The target is the LytTR family transcriptional regulator DNA-binding domain-containing protein from Pseudomonas; domains of this family bind DNA.

Target sequence: MKRTTVKALYRGKPVVWPVEQITHFQHADKYTVAHHIDGRELRLTDTIKVLADEFCRQFLLVNRGVLVARARIRQVMHAPERIEGAVYLEGVDNPLPCSRSRMPVVKDFLRCSA

The site combines strand residues (Gly39 to Glu41, Arg74 to Met77, Gly85 to Tyr88) with neighbouring loops (Ile37 and Asp38, His78 to Glu84, Glu90 to Pro95). It offers a greasy, partly aromatic surface around Met77, Ala86, Tyr88 and Pro95, bordered by polar and charged residues such as Arg74, Glu84, Asp93 and Asn94.

The binder is an 84-residue helical minibinder that meets this site mainly through helices 1 and 3.

Starting binder sequence: GLLAQLADPRDREIYREMNREFIERVFEGLAREPSLAAVDRAYREVLREFPGEISPRVERVFRANYRQMREFFRRLFAKARAAQ

Predicted structure:
């Protein structure tokens, strides 16, 4: 059974976030950071790989350590030959790196979700 | 985050509108020519063309966002050159 929330401790207190309020997960150092639509961050012990497998219907892996909400993908930069691309998510200030090998999947998703 | 530096809801709304326009122009410019100049041009155009007053608070936060965006693409382009 797959969960609909992520849970962690923040300043010693339990915090529970609905997955639909998360814009992306990004690997940072020894942990995964979940990013809330309102700008808050939550450190998780789950790996990106585990999250990607569990939430594959709702999230798309766009780079080794970057997992983004499919419904929030708005634009993707076409990557010139040797440059990684970038993806922009609704509600997130800065773009996220998108590996060249994953660009076709992201572009296909944008084409079909219009 | 940068948005959290803006306490006033109106400032936050203006910042969001400016940032959305900025991102759109950056991506359009990079599609034509993938260079830092596209990022810089998008920033100047948004500031020049935004319809309405931009408070010093919003401008400061928007400039910080621009610097972060520029550094993101600078690293991306530098990584591509190192891979050649």
């Amino acid at each position: 059974m797959k969960r609909t929330t992520v849970k962690a401790l923040y300043r010693g207190k339990p915090v529970v976030w609905p997955v639909e309020q998360i814009t992306h997960f990004q690997h940072a150092d020894k942990y995964t950071v979940a990013h809330h639509i309102d700008g808050r961050e939550l450190r998780l012990t789950d790996t990106i790989k585990v999250l990607a497998d569990e939430f594959c219907r709702q999230f798309l892996l766009v780079n080794r350590g970057v997992l983004v909400a499919r419904a929030r993908i708005r634009q993707v930069m076409h990557a010139p030959e040797r440059i990684e691309g970038a993806v922009y998510l609704e509600g997130v200030d800065n773009p996220l790196p998108c590996s060249r090998s994953r660009m076709p999947v992201v572009k296909d998703f944008l084409r079909c979700s219009a | 985050g940068l948005l959290a530096q803006l306490a006033d809801p109106r400032d936050r709304e203006i910042y969001r509108e400016m940032n959305r326009e900025f991102i759109e122009r950056v991506f359009e410019g990079l599609a034509r020519e993938p260079s830092l100049a596209a990022v810089d041009r998008a920033y100047r155009e948004v500031l020049r063309e935004f319809p309405g007053e931009i408070s010093p608070r919003v401008e400061r936060v928007f400039r910080a966002n621009y610097r972060q965006m520029r550094e993101f693409f600078r690293r991306l382009f530098a990584k591509a050159r190192a891979a050649q």

Every structure here is computed, and each change in binding is predicted, not measured. Each variant is compared with the parent, the best design so far. A variant that beats the parent replaces it, with all its mutations; otherwise the parent stays unchanged.

The first variant carries p.Phe27Leu in helix 1 and p.Phe77Arg in helix 3. Together they probably impair binding badly. In the parent, the binder's Phe27 lies against the target's Gln75, Val76, Met77, Ala86, Tyr88 and Pro95, while Phe77 covers Ile83. The model gives no trustworthy placement for the variant, so its new contacts are unknown. One likely problem is that Leu27 is smaller than Phe and has no aromatic ring to cover that broad patch.

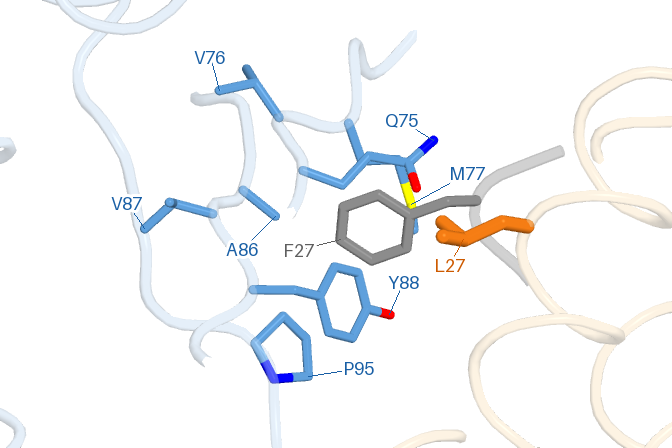
Close-up of p.Phe27Leu (old side chain gray, new one orange) near the target's Gln75, Val76, Met77, Ala86, Val87, Tyr88 and Pro95 (blue). In every panel, a dashed line is a polar contact in that particular model; the discussion ignores those that don't recur across predictions.

Next come two helix 3 mutations, p.Leu76Lys and p.Lys79Tyr. Scored as one variant, their predicted verdict is detrimental. The parent's Leu76 rests on the target's Ile83 and Glu84, and its Lys79 forms a salt bridge with Glu84. The variant's own contacts can't be modelled reliably. Tyr79 has no positive charge, so it can't replace that salt bridge, which may be part of the loss.

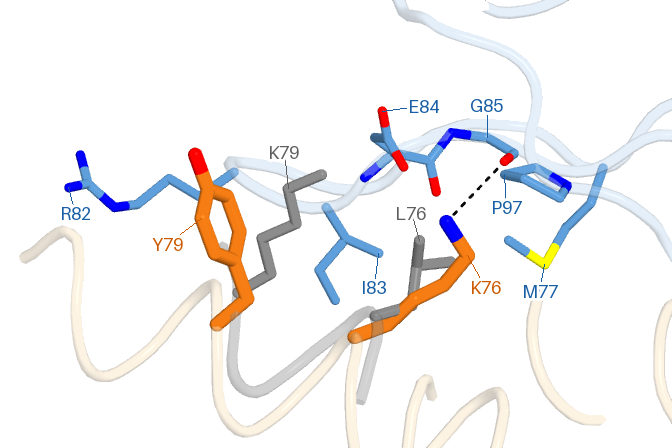
Close-up of p.Leu76Lys and p.Lys79Tyr near the target's Met77, Arg82, Ile83, Glu84, Gly85 and Pro97.

The third variant joins p.Phe27Gln in helix 1 to p.Gln68Ala and p.Ala80Gln in helix 3. With all three in place, the binder appears to underperform the parent. Phe27 covers the central patch, Gln68 hydrogen-bonds to the target's Asn94, and Ala80 touches Ile83. No dependable pose shows what replaces these contacts. Gln27 probably suits the spot poorly, since it puts a polar amide against a largely greasy surface.

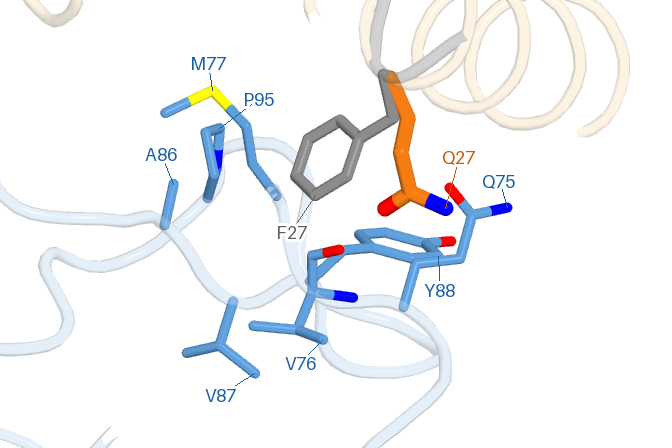
Close-up of p.Phe27Gln, laid onto the earlier design's pose, near the target's Gln75, Val76, Met77, Ala86, Val87, Tyr88 and Pro95.

Two helix 3 mutations, p.Gln68Glu and p.Leu76Tyr, are now tried with p.Gln84Asp in the tail loop. The combination probably impairs binding severely. In the parent, Gln68 bonds to the target's Asn94, Leu76 sits on Ile83 and Glu84, and Gln84 lies against Arg82. The variant's interface is too uncertain to read. Glu68 swaps a neutral amide for a negative charge, which may suit the neutral Asn94 less well, but the three effects can't be separated.

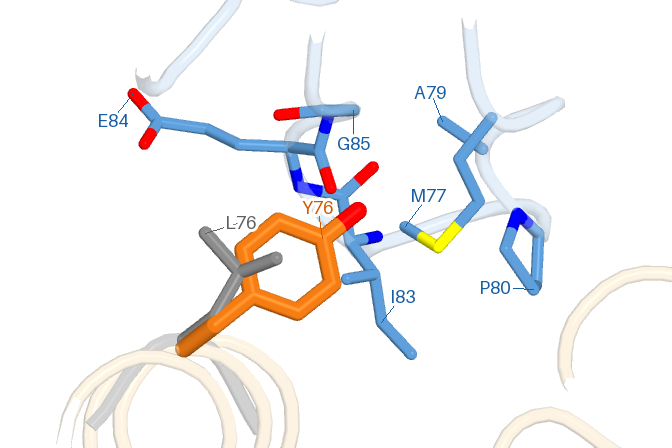
Close-up of p.Leu76Tyr, laid onto the earlier design's pose, near the target's Met77, Ala79, Pro80, Ile83, Glu84 and Gly85.

The next variant has p.Ile23Leu and p.Phe27Gly in helix 1 and p.Leu76Phe in helix 3. Scored together, they earn a strongly detrimental predicted verdict. Ile23 touches the target's Tyr88, Phe27 spans the central patch, and Leu76 meets Ile83 and Glu84. The new arrangement is unresolved. Gly27 has no side chain at all, so the patch that Phe27 covered is probably left exposed.

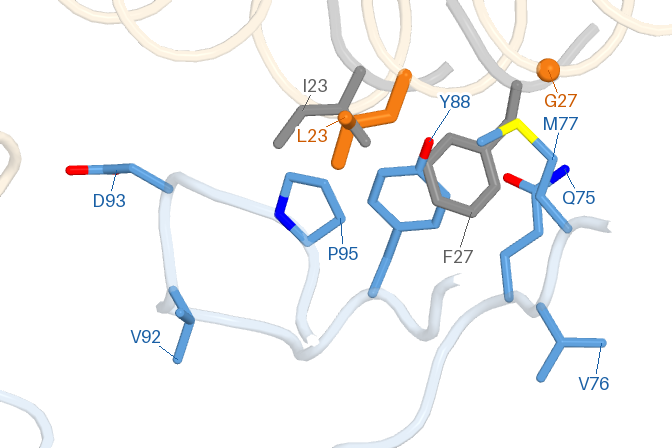
Close-up of p.Phe27Gly and p.Ile23Leu near the target's Gln75, Val76, Met77, Tyr88, Val92, Asp93 and Pro95.

Now p.Glu24Asp and p.Phe27Tyr in helix 1 are paired with p.Gln68Met in helix 3. With these in place, the binder appears to underperform the parent by a wide margin. Glu24 makes only slight contact with the target's Gln75, whereas Phe27 and Gln68 hold the central patch and Asn94. The variant's contacts can't be modelled with confidence. Tyr27 keeps the ring but adds a hydroxyl, perhaps an awkward polar group on this surface.

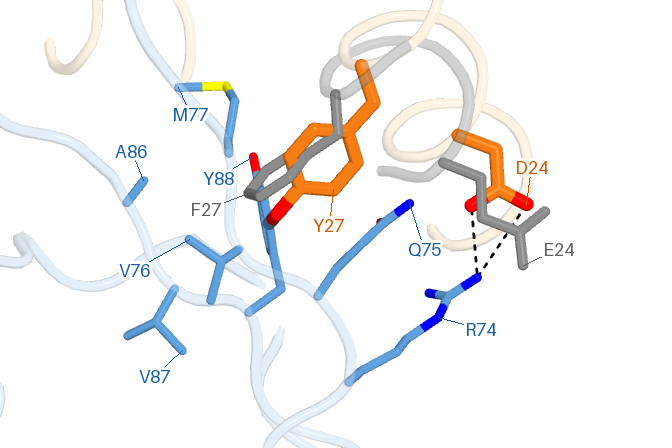
Close-up of p.Phe27Tyr and p.Glu24Asp near the target's Arg74, Gln75, Val76, Met77, Ala86, Val87 and Tyr88.

The following variant combines p.Ile23Gln in helix 1 with p.Gln68Met and p.Phe72Ile in helix 3. It probably impairs binding greatly. The parent's Ile23 rests on the target's Tyr88, Gln68 bonds to Asn94, and Phe72 covers Ala86, Pro95, Leu96 and Pro97. What the replacements touch remains unclear. Gln23 may be one weakness, as it trades a greasy side chain for a polar one beside an aromatic ring.

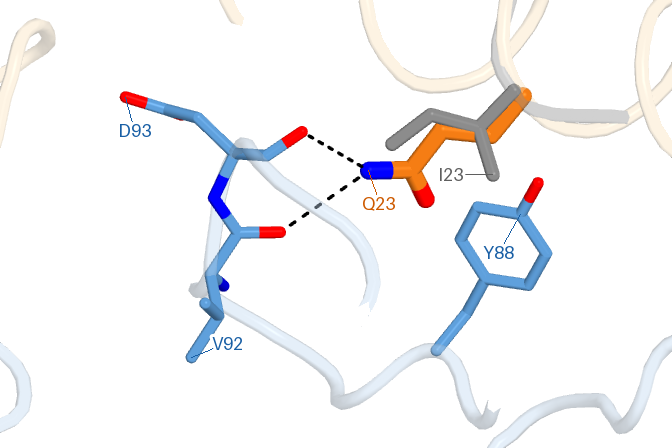
Close-up of p.Ile23Gln near the target's Tyr88, Val92 and Asp93.

Another three mutations follow: p.Leu30Asn in helix 1, with p.Phe73Leu and p.Ala80Met in helix 3. Their joint predicted verdict is heavily detrimental. Leu30 touches the target's Met77, Phe73 covers Met77, Ala86 and Pro95, and Ala80 meets Ile83. There is no reliable view of the new contacts. Asn30 probably makes a poorer partner for the greasy Met77, though the other two changes may matter as much.

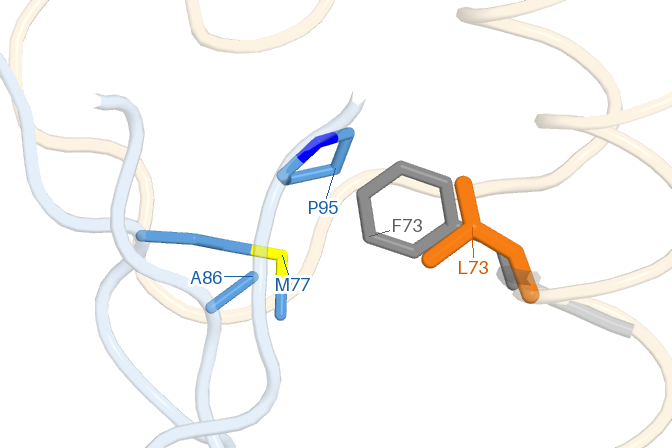
Close-up of p.Phe73Leu, laid onto the earlier design's pose, near the target's Met77, Ala86 and Pro95.

All three mutations in the next variant lie in helix 1: p.Tyr15Trp, p.Ile23Phe and p.Glu24Asp. With them in place, the binder appears to outbind the parent, so all three are carried forward. Trp15 still covers the target's Asp93 but loses Tyr15's hydrogen bond to it. Phe23 reaches beyond Tyr88 to Asn94 and Pro95, and Asp24 gains a salt bridge with Arg74 and a hydrogen bond to Gln75. Elsewhere, the binder's Arg20 pairs with Glu90, while Gln68 and Met69 lose their bonds to Asn94. The larger aromatic Phe23 plausibly helps, but no single mutation is isolated.

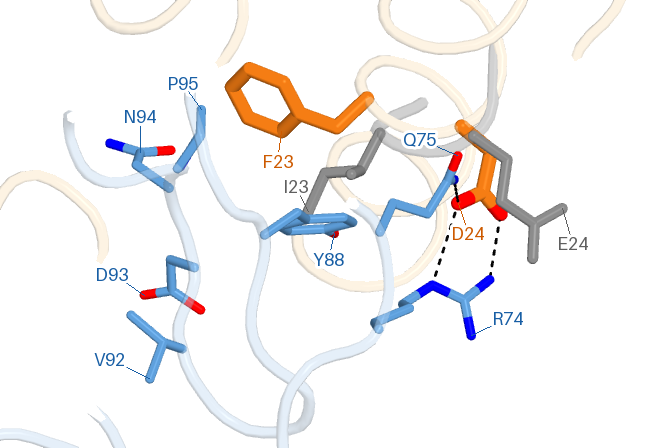
Close-up of p.Ile23Phe and p.Glu24Asp near the target's Arg74, Gln75, Tyr88, Val92, Asp93, Asn94 and Pro95.

From this new parent, one variant carries p.Asp24Glu in helix 1, p.Pro34Trp in the loop after it, and p.Ala83Trp near the end of helix 3. The set probably impairs binding by a large margin. Asp24 holds the target's Arg74 and Gln75, but Pro34 and Ala83 have no steady target contact. The variant's pose can't be trusted. The two bulky Trp side chains may be hard to accommodate, yet the parent's contacts don't settle the matter.

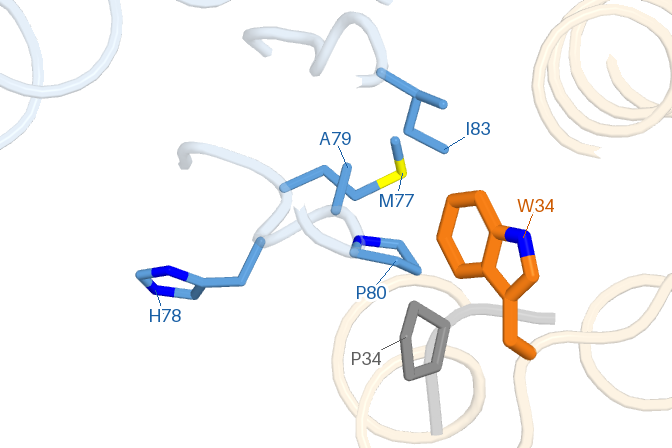
Close-up of p.Pro34Trp near the target's Met77, His78, Ala79, Pro80 and Ile83.

Helix 3 is then changed by p.Phe73Tyr and p.Lys79Arg. Scored as a pair, their predicted verdict is strongly detrimental. The parent's Phe73 lies on the target's Met77 and Pro95, while Lys79 now grazes Glu84. The altered contacts stay unresolved. Because Arg79 keeps the positive charge, the hydroxyl that Tyr73 adds beside greasy residues is the likelier fault, though this is only an inference.

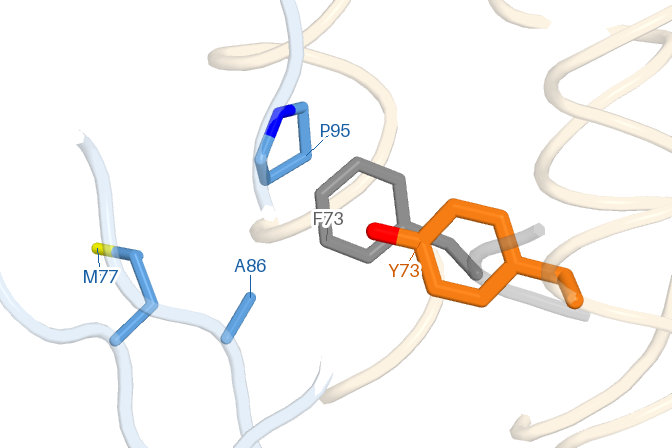
Close-up of p.Phe73Tyr near the target's Met77, Ala86 and Pro95.

The next variant takes p.Leu3Val in the N-terminal loop, p.Phe27Ile in helix 1 and p.Pro34Lys in the following loop. With these changes, the binder appears to fall far short of the parent. Leu3 has slight contact with the target's Asp93 and Pro34 has none that lasts, whereas Phe27 still spans the central patch. The replacement contacts can't be placed securely. Ile27 is greasy but not aromatic, and probably covers less of that surface.

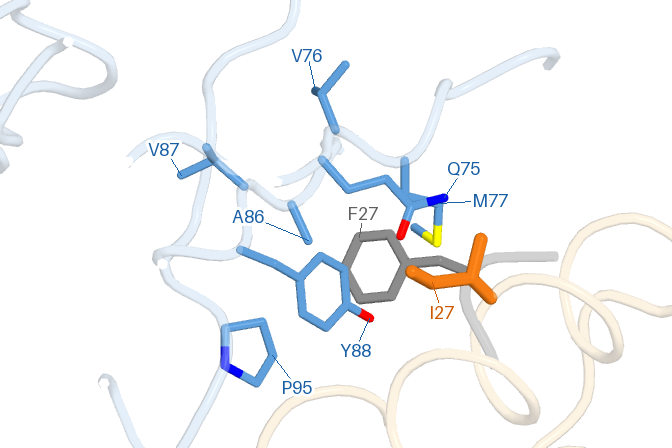
Close-up of p.Phe27Ile near the target's Gln75, Val76, Met77, Ala86, Val87, Tyr88 and Pro95.

Next, p.Asp24Glu and p.Phe27Ala in helix 1 are combined with p.Leu76Phe in helix 3. Together they probably impair binding severely. Asp24 holds the target's Arg74 and Gln75, Phe27 covers the central patch, and Leu76 now rests on Glu84. The model can't fix the variant's interface. Ala27 is far smaller than Phe, so a shortfall of contact there is a reasonable inference.

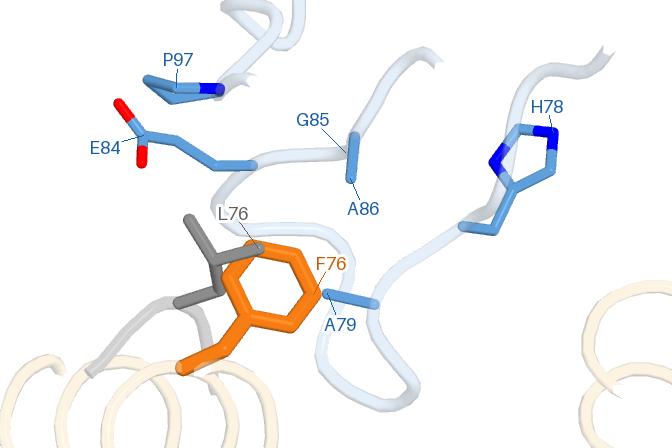
Close-up of p.Leu76Phe near the target's His78, Ala79, Glu84, Gly85, Ala86 and Pro97.

Another variant unites p.Leu3Ile in the N-terminal loop, p.Phe27Ile in helix 1 and p.Phe72Met in helix 3. Its predicted verdict is strongly detrimental. Leu3 touches the target's Asp93 only lightly, while Phe27 and Phe72 together cover much of the greasy surface, including Ala86 and Pro95. No secure contacts emerge for the variant. Losing two aromatic rings from this surface may explain much of the drop.

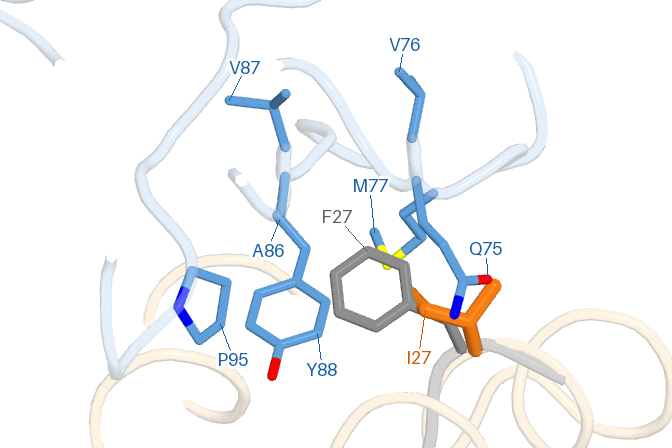
Close-up of p.Phe27Ile, laid onto the earlier design's pose, near the target's Gln75, Val76, Met77, Ala86, Val87, Tyr88 and Pro95.

The next trio is p.Arg20Asp in helix 1, p.Pro34Met in the loop and p.Asn65Tyr in helix 3. With it in place, the binder appears to underperform the parent by a wide margin. Arg20 has a salt bridge with the target's Glu90, despite lying near the like-charged Arg74, and Asn65 bonds to Asn94. The new pose is unreliable. Asp20 would put a negative charge near Glu90, so repulsion probably replaces attraction there.

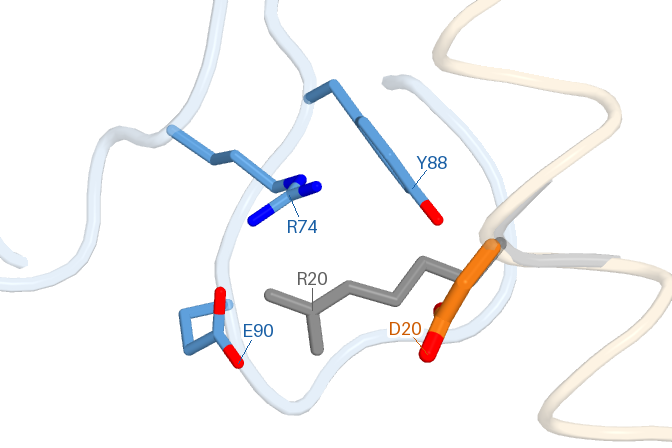
Close-up of p.Arg20Asp, laid onto the earlier design's pose, near the target's Arg74, Tyr88 and Glu90.

Now p.Leu3His and p.Gln5Arg in the N-terminal loop join p.Leu76Trp in helix 3. This variant is predicted to improve binding, and all three mutations enter the parent. His3 gains hydrogen bonds to the target's Asp93 and to the backbone of Ile37 and Gly39. Trp76 covers Met77, His78, Ala79 and Ile83, and its side chain bonds to the backbone of Glu84. Arg5 finds no steady partner. The pose shifts as well: Asn19 loses its bonds to Asp93 and Asn94, and Phe27 loses Pro95. The broad, aromatic Trp76 plausibly contributes, but the gain can't be divided.

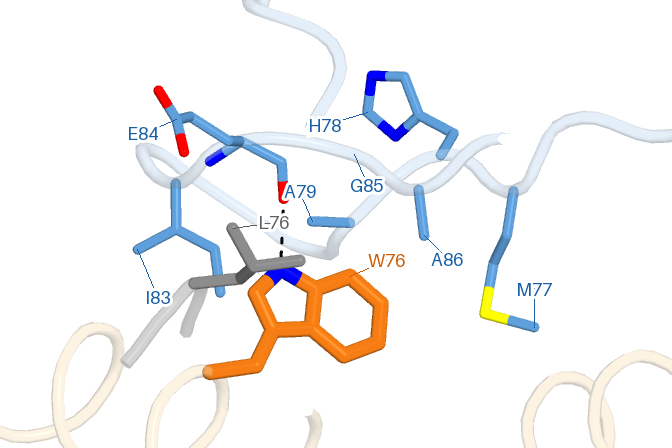
Close-up of p.Leu76Trp near the target's Met77, His78, Ala79, Ile83, Glu84, Gly85 and Ala86.

The following pair is p.Glu28Pro in helix 1 and p.Asn65Gln in helix 3. Scored together, their predicted verdict is beneficial, and both are kept. Glu28 has no steady target contact, and Pro28 only grazes Gln75. Asn65 bonds to Asp93 in the parent; the longer Gln65 bonds to that residue's backbone instead and still lies against it. Phe23 gains a backbone bond to Gln75 and Phe27 reaches Val87, while His3 loses its bonds to Asp93. The extra reach of Gln65 may help, but Pro28 could matter too.

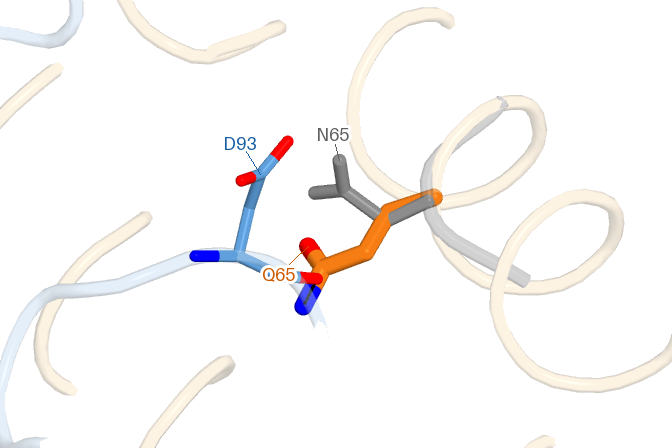
Close-up of p.Asn65Gln near the target's Asp93.

On this parent, p.Ile14Val and p.Phe22Ala in helix 1 are combined with p.Lys79Val in helix 3. The binder then appears to underperform the parent. Ile14 and Phe22 have no steady target contact before or after, and Val79 loses Lys79's slight touch on Ile83. Gln65 also loses its bond to Asp93, although Trp76 gains Glu84 and Ala80 gains Ile83. That lost bond may contribute, but these mixed contacts don't fully explain the result.

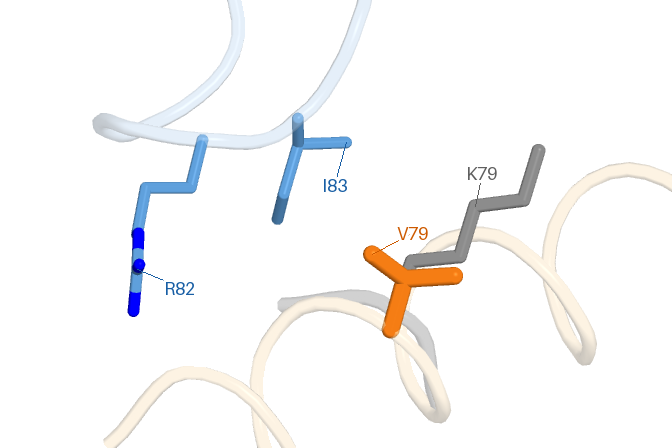
Close-up of p.Lys79Val near the target's Arg82 and Ile83.

In the next variant, p.Phe22Ala in helix 1 and p.Lys79Val in helix 3 return, now with p.Ala38Pro in helix 2. The set probably impairs binding. Residues 22 and 38 have no steady target contact before or after, while Val79 this time settles against Ile83. The contacts therefore don't explain the loss; an effect on the binder's own shape is possible but not shown.

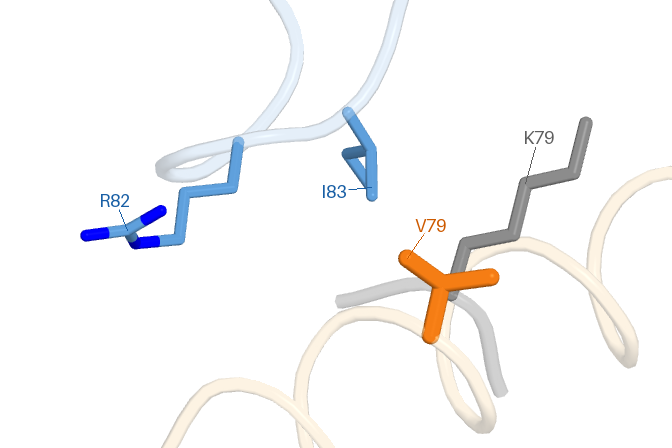
Close-up of p.Lys79Val near the target's Arg82 and Ile83.

The best design overall is thus the parent formed by p.Glu28Pro and p.Asn65Gln, which also carries p.Leu3His, p.Gln5Arg, p.Tyr15Trp, p.Ile23Phe, p.Glu24Asp and p.Leu76Trp. It is predicted to bind far better than the starting design.

Final binder sequence: GLHARLADPRDREIWREMNREFFDRVFPGLAREPSLAAVDRAYREVLREFPGEISPRVERVFRAQYRQMREFFRRWFAKARAAQ

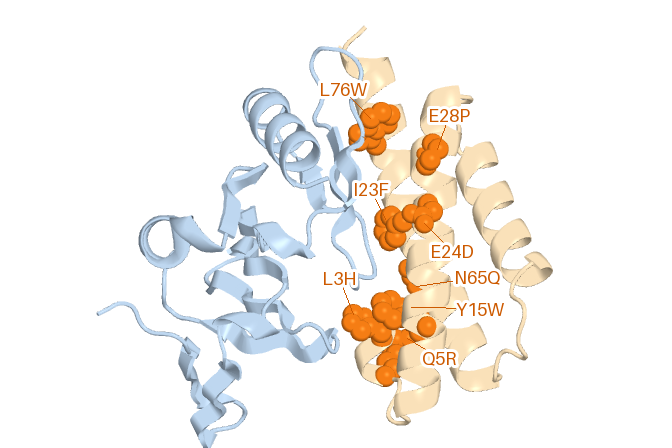
The whole final complex, with the target pale blue, the binder pale orange, and the side chains that differ from the start shown as orange spheres.

What this target wants, as far as the predictions show, is a broad aromatic surface framed by well-placed polar contacts. Position 27 is the clearest case: Phe touches seven target residues in the final model, and every variant replacing it with Leu, Gln, Gly, Tyr, Ile or Ala ranks lower, though always alongside other mutations. Phe also seems best kept at 72 and 73, which cover Pro95 with Ala86 or Met77. Position 23 favors Phe over Ile, Leu or Gln, and position 76 favors Trp, since the variants with Lys, Tyr or Phe there all lose.

Around this core, the predictions favor Arg20 facing Glu90, Asp24 near Gln75, His3 reaching the backbone of Ile37 and Gly39, and Gln65 reaching that of Asp93. The bond from Gln68 to Asn94 looks dispensable, since a better design loses it. What to avoid, on this evidence, is shrinking the aromatic residues, adding polar groups to the greasy center, or placing a negative charge near Glu90. Changes away from the interface, such as those at 22 and 38, also deserve caution, because they occur in weaker variants whose contacts don't reveal why. Most mutations were tested in groups, so these are preferences to test one at a time, not settled rules.